Point mutations in a minibinder against carbon monoxide dehydrogenase

The target is a bacterial carbon monoxide dehydrogenase, possibly just one domain of it.

Target sequence: MLQLSGEVELTHPPDQVWTSLADPAFLAQCLPQLESVQQDAAGRLMCRVRPGLSFVKGTLKVTLDLRDQQPPDSIRICIHSKGIGASASVETAVALSPCVAGTQLNWTAEVTQLGGLLKPIGHSLISAAAQKVIAEGWATFKERLP

Starting binder, 64 residues: SNYFHGLMGALLYLQFAAIGFAIARKFRKKMEKNGDDSEESKARLRKMYREAREYWNKFMKMAQ

Every structure and binding outcome here is predicted from modeled complexes, not measured.

With S1Y/Q64D, the complex is predicted to form less readily than with the starting design, our initial reference. Binder Ser1 originally hydrogen-bonds to target Arg144, while binder Gln64 only grazes target Lys132. The mutant cannot be placed reliably, so the cause is unclear.

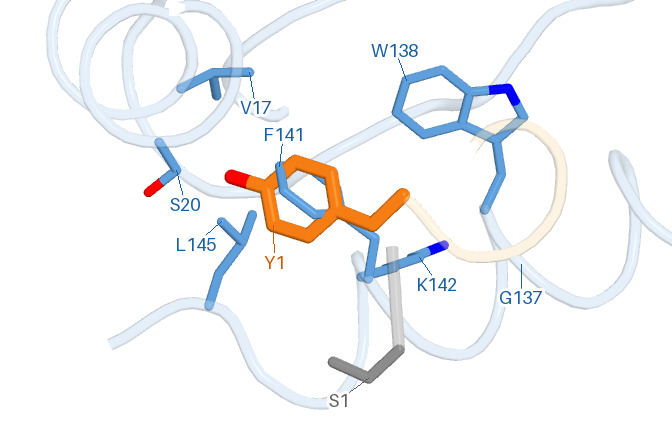
S1Y overlaid on the earlier pose near target Ser20, Trp138 and Phe141, with the old side chain gray, the new one orange and target residues blue. In every panel, a dashed line is a polar contact in that particular model; the description keeps to bonds found in a majority of the models.

The predicted affinity of Y3H/M62L roughly equals that of the reference, which stays. Binder Tyr3 rests against target Trp138, whereas histidine merely brushes target Thr140. Leucine takes over methionine's contact with target Val133. Given the lost aromatic packing, the contacts don't readily explain the tie.

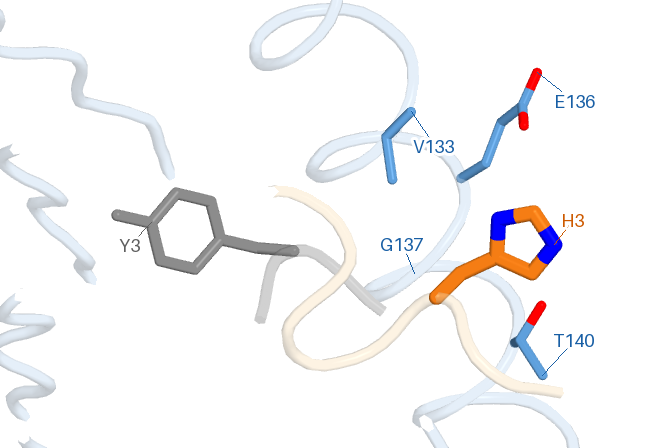
Y3H near target Gly137 and Thr140, with the old binder overlaid on the new pose.

Modeled engagement of the target wanes with S1N/F16L. Binder Phe16 covers target Val49, Pro51 and Leu60, and leucine may be too small for that hydrophobic patch. That is tentative, since Ser1 changes too and no dependable pose emerges.

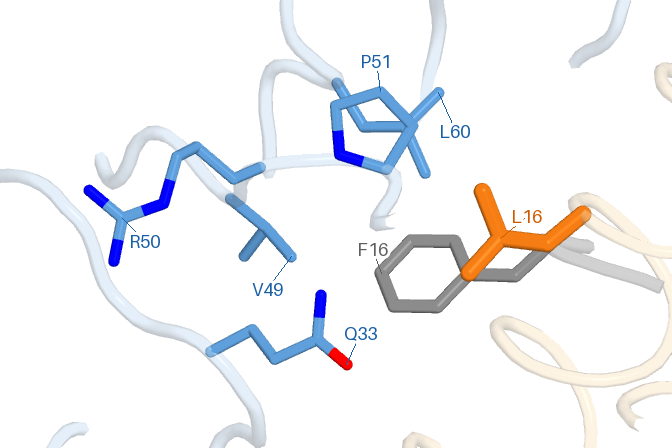
F16L beside target Val49, Pro51 and Leu60.

S1N/N2Y/F4I/L14W makes for a worse predicted binder. Asn1 gives up the hydrogen bond to target Arg144, and Ile4 keeps target Leu27 and Ile77 but no longer reaches Ile79. The binder's Tyr2 and Trp14 both touch more of the target than their predecessors, so extra contact alone is evidently not enough.

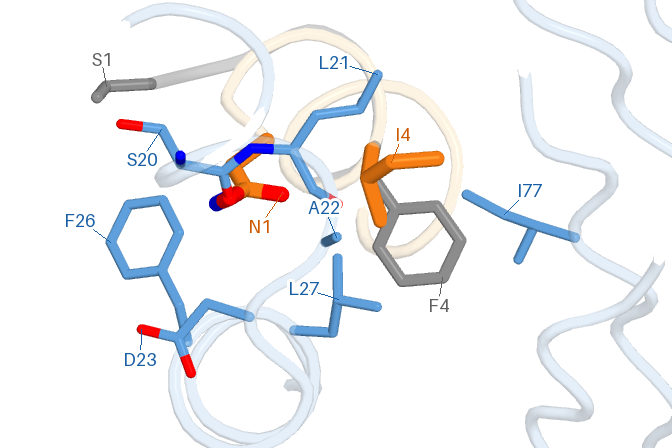
F4I and S1N with target Ser20, Phe26, Leu27 and Ile77.

For Y13R/E51A, the computed consequence is a loss in complex formation. Arg13 lies against target Pro32 as tyrosine did. Glu51, in the binder's second helix, hydrogen-bonds to target Ser54 and leans on Phe55. Alanine cannot make those bonds and hardly reaches the loop, making it the likelier culprit.

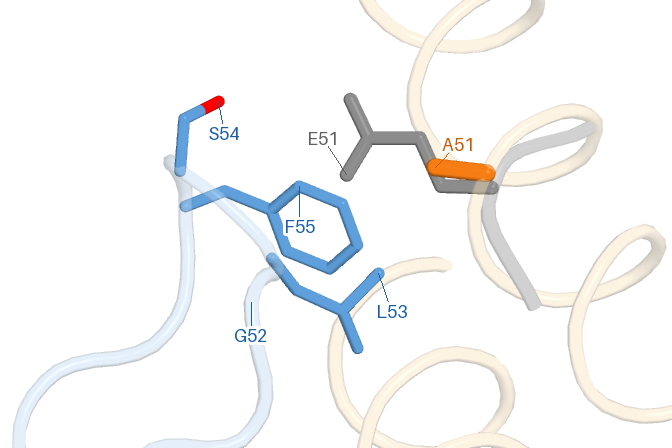
E51A beside the target loop from Gly52 to Phe55.

With L12F/A52E, the complex is expected to form far less readily, and no reliable pose is found. Binder Leu12 sits against target Leu31 and Pro32, where a ring may not fit. Alternatively, the binder's new Glu52 may put an unwelcome charge next to target Leu53.

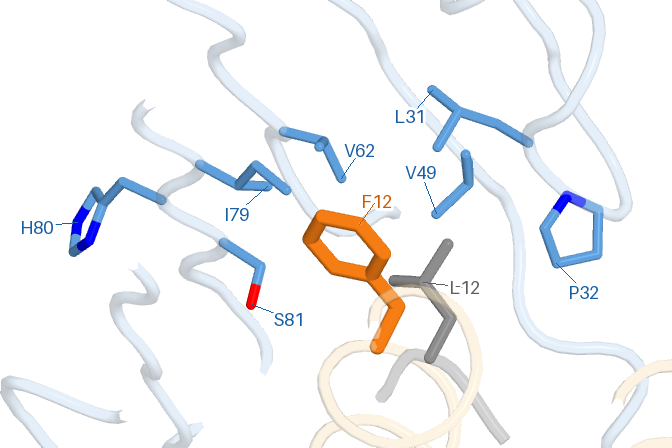
L12F overlaid on the earlier pose among target Leu31, Pro32, Val49 and Val62.

The predicted affinity of N2F/Y3Q/L11F/E51Q trails the reference. Phe2 leaves target Phe26, and Gln3 finds no stable partner in place of target Trp138. Phe11 still meets target Val90, and Gln51 preserves the hydrogen bonds to target Ser54, so those bonds don't seem to need a charge. The visible losses cluster at the binder's N-terminus.

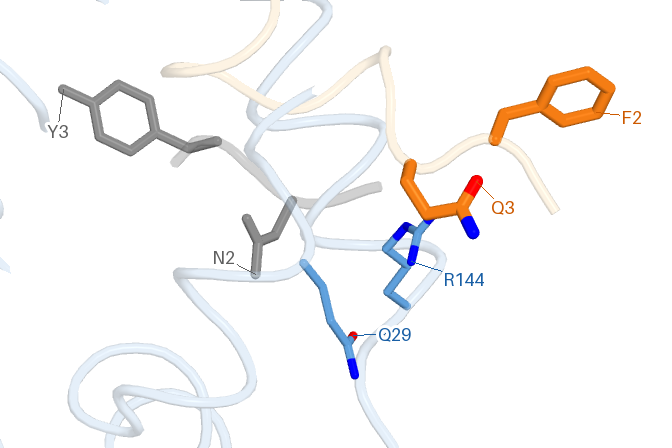
Y3Q and N2F near target Gln29 and Arg144, with the old binder overlaid on the new pose.

Modeled engagement falls sharply with F16R/E51W. The mutant has no trustworthy pose, but either mutation could hurt. Arginine brings a charge to the patch of target Val49, Pro51 and Leu60, and tryptophan replaces the hydrogen-bonding partner of target Ser54 with a bulky ring.

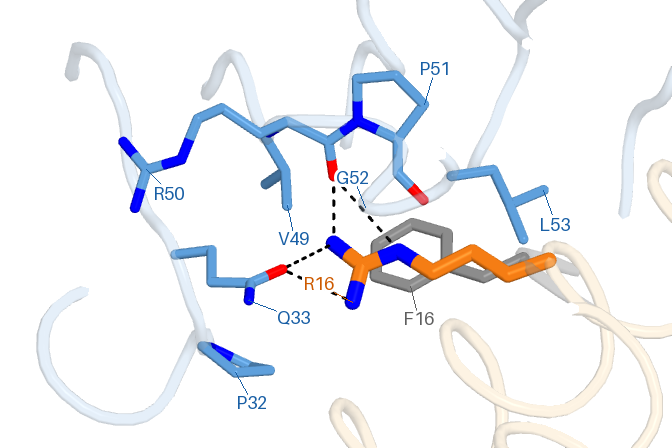
F16R near target Pro32, Gln33, Val49 and Pro51.

Y3F/L7F/I23A/W56F makes for a worse binder in the prediction. Phe3 retains target Trp138, Phe7 reaches target Val90 and Ala130 as well as Ile134, and Ala23 still touches target Phe55. Phe56 loses tryptophan's faint contact with target Leu125. Binder Asn2, Phe4 and Met62 also shed contacts, perhaps because the larger residue 7 alters how the helix sits.

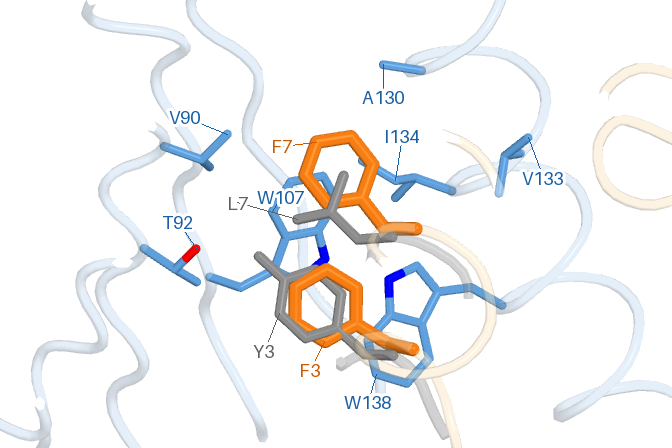
Y3F and L7F with target Val90, Ala130, Ile134 and Trp138.

For Y3F/F4Y, the computed result is a gain, and this mutant becomes the reference. Phe3 now contacts target Trp107 as well as Trp138, surroundings that should suit a nonpolar ring. Tyr4 keeps phenylalanine's packing on target Leu27, Ile77 and Ile79 and adds a hydrogen bond to target Thr92. Y3F also appeared in the preceding, weaker mutant, so it is no guarantee on its own.

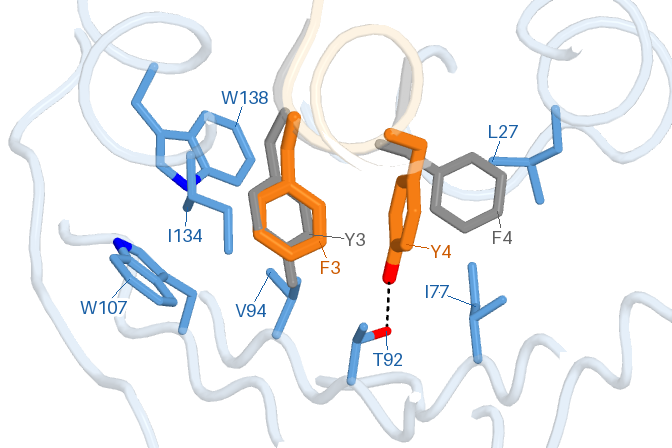
Y3F and F4Y among target Leu27, Thr92, Trp107 and Trp138.

With H5L/F16Y/I23Y/M62Y, the complex is predicted to form more readily, and all four mutations carry forward. Histidine rested on target Cys30, whereas Leu5 also reaches target Leu27, Leu64 and Ile79, a good match for an aliphatic side chain. Tyr16 keeps the hydrophobic patch and adds a hydrogen bond to the backbone of target Pro32. Tyr23 extends from target Phe55 to Val56, and Tyr62 lies on target Ala129 and Val133 where methionine had only a glancing contact. The credit can't be divided, but the gain comes despite binder Tyr4 losing its bond to target Thr92.

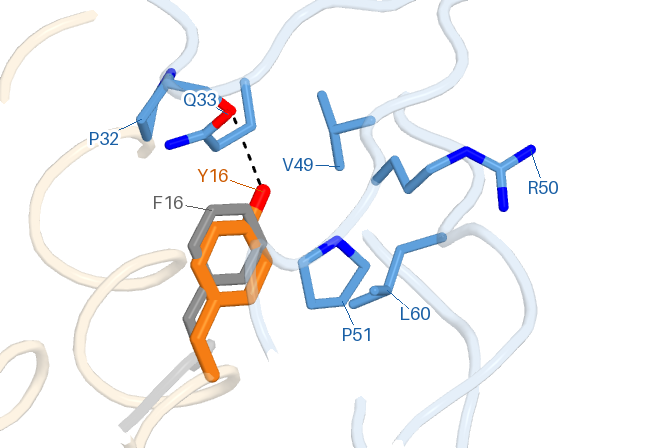
F16Y with target Pro32, Gln33, Val49, Pro51 and Leu60.

The predicted affinity of L14E/Y62Q falls far behind the reference. Binder Leu14 nestles against target Leu118, Ile121 and Ile126, but glutamate keeps only Ile126. Gln62 holds on to target Val133 and loses Ala129, and the whole pose shifts. Placing a carboxylate among hydrophobic side chains is probably the larger cost.

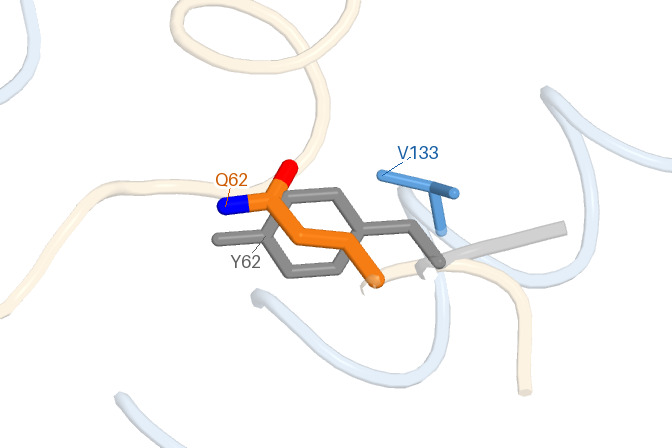
Y62Q beside target Val133, with the old binder overlaid on the new pose.

Modeled engagement drops steeply with G6R/Q64M. Binder Gly6 only skims target Val133, while arginine ends up close to target Arg144, suggesting repulsion between like charges. Binder Phe3, Leu7 and Met8 lose packing too. Residue 64 makes only marginal contact as either glutamine or methionine, so Arg6 is the stronger suspect.

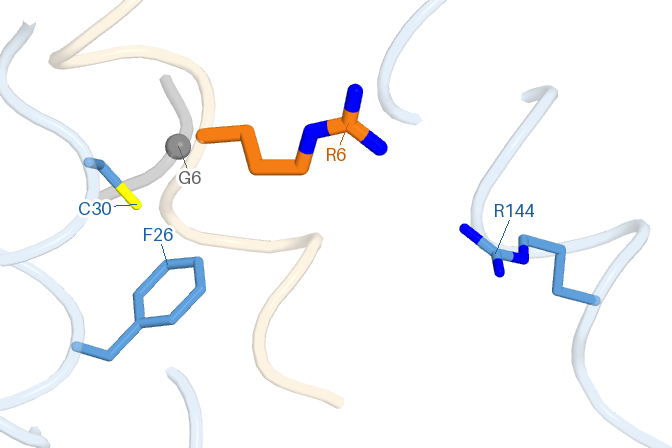
G6R near target Phe26, Cys30 and Arg144, with the old binder overlaid on the new pose.

A10V/R44K makes for a better predicted binder and becomes the reference. Binder Ala10 has no lasting contact at this stage, and valine's extra methyl groups reach target Val133. Residue 44 has no stable target contact either way, so valine is the more plausible contributor. Binder Asn2 also gains a hydrogen bond to the backbone of target Leu21.

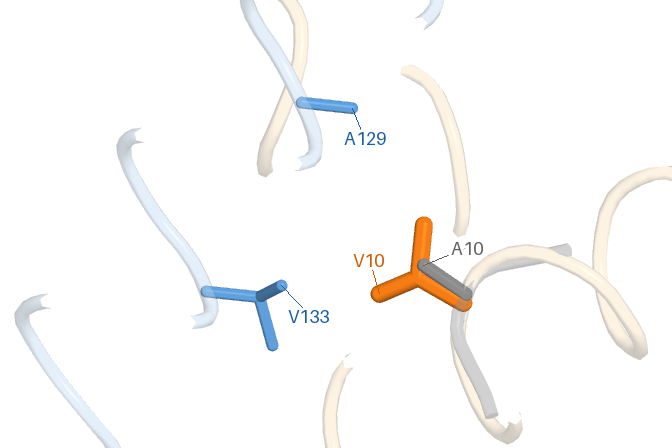
A10V next to target Ala129 and Val133.

For F3L/Y4W/F59I/K61D, the computed effect is a loss. Leu3 no longer reaches target Thr92 or Val94. Trp4 lacks tyrosine's hydrogen bond to the backbone of target Leu21 and loses target Leu64, Ile79 and Thr92. Ile59 keeps target Leu125 but not Ile126 or Ala129, and Asp61 drops a backbone hydrogen bond with target Lys132. Every site gives something up, so the damage may be shared.

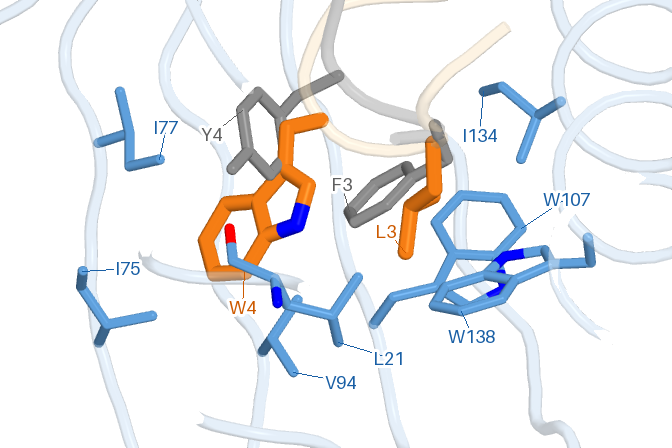
Y4W and F3L among target Leu21, Ile77, Val94 and Trp107.

With Y16F/A18F, the complex is expected to form much less readily. Phe16 keeps the hydrophobic patch but loses target Pro32 and Gln33, including the backbone hydrogen bond. Phe18 touches target Ile121 in addition to alanine's partner, Leu117, and may crowd that loop. Earlier references tolerated Phe16, which casts suspicion on the added bulk, though neither mutation is tested alone.

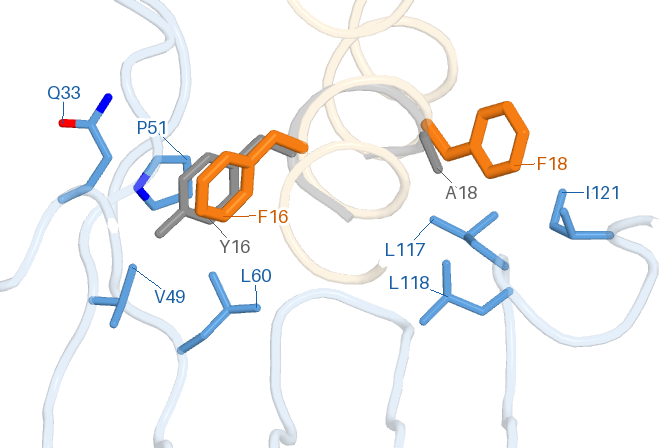
Y16F and A18F with target Gln33, Pro51, Leu117 and Ile121.

The best design overall is the reference carrying Y3F/F4Y/H5L/A10V/F16Y/I23Y/R44K/M62Y. It is predicted to bind far better than the start, with a confidently modeled interface.

Final binder: SNFYLGLMGVLLYLQYAAIGFAYARKFRKKMEKNGDDSEESKAKLRKMYREAREYWNKFMKYAQ

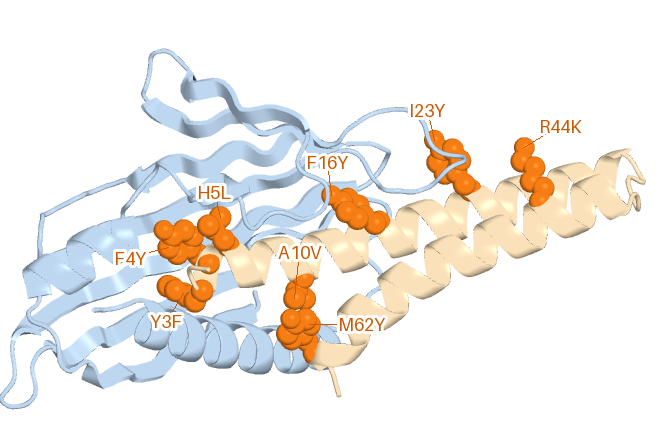
The final complex, with the target pale blue, the binder pale orange and side chains that differ from the start as orange spheres.

The predictions favor a largely hydrophobic first helix on the binder. Phe3 suits target Trp107 and Trp138, and Tyr4 packs by target Leu27, Ile77 and Ile79 with its hydroxyl available for hydrogen bonding. Medium-sized nonpolar side chains fill binder positions 5, 7, 8, 12, 14 and 19, with valine at 10 facing target Val133. Binder Gln15 hydrogen-bonds to target Ser81, Tyr16 combines packing with a bond to the backbone of target Pro32, and Tyr23 covers target Phe55 and Val56.

On the second helix, they favor a hydrogen-bonding residue at 51, such as glutamate, for target Ser54. Binder Tyr55 lies along target Gly52 and Leu53, and the rings of binder Phe59 and Tyr62 cover the target helix from Leu125 to Val133.

The predictions argue against arginine at binder position 6, charges at 14, 16 or 52, bulky rings at 7, 12, 18 or 51, and trading the rings at 4, 16 or 59 for aliphatic side chains. All of these were tried alongside other mutations, so each warning is an inference.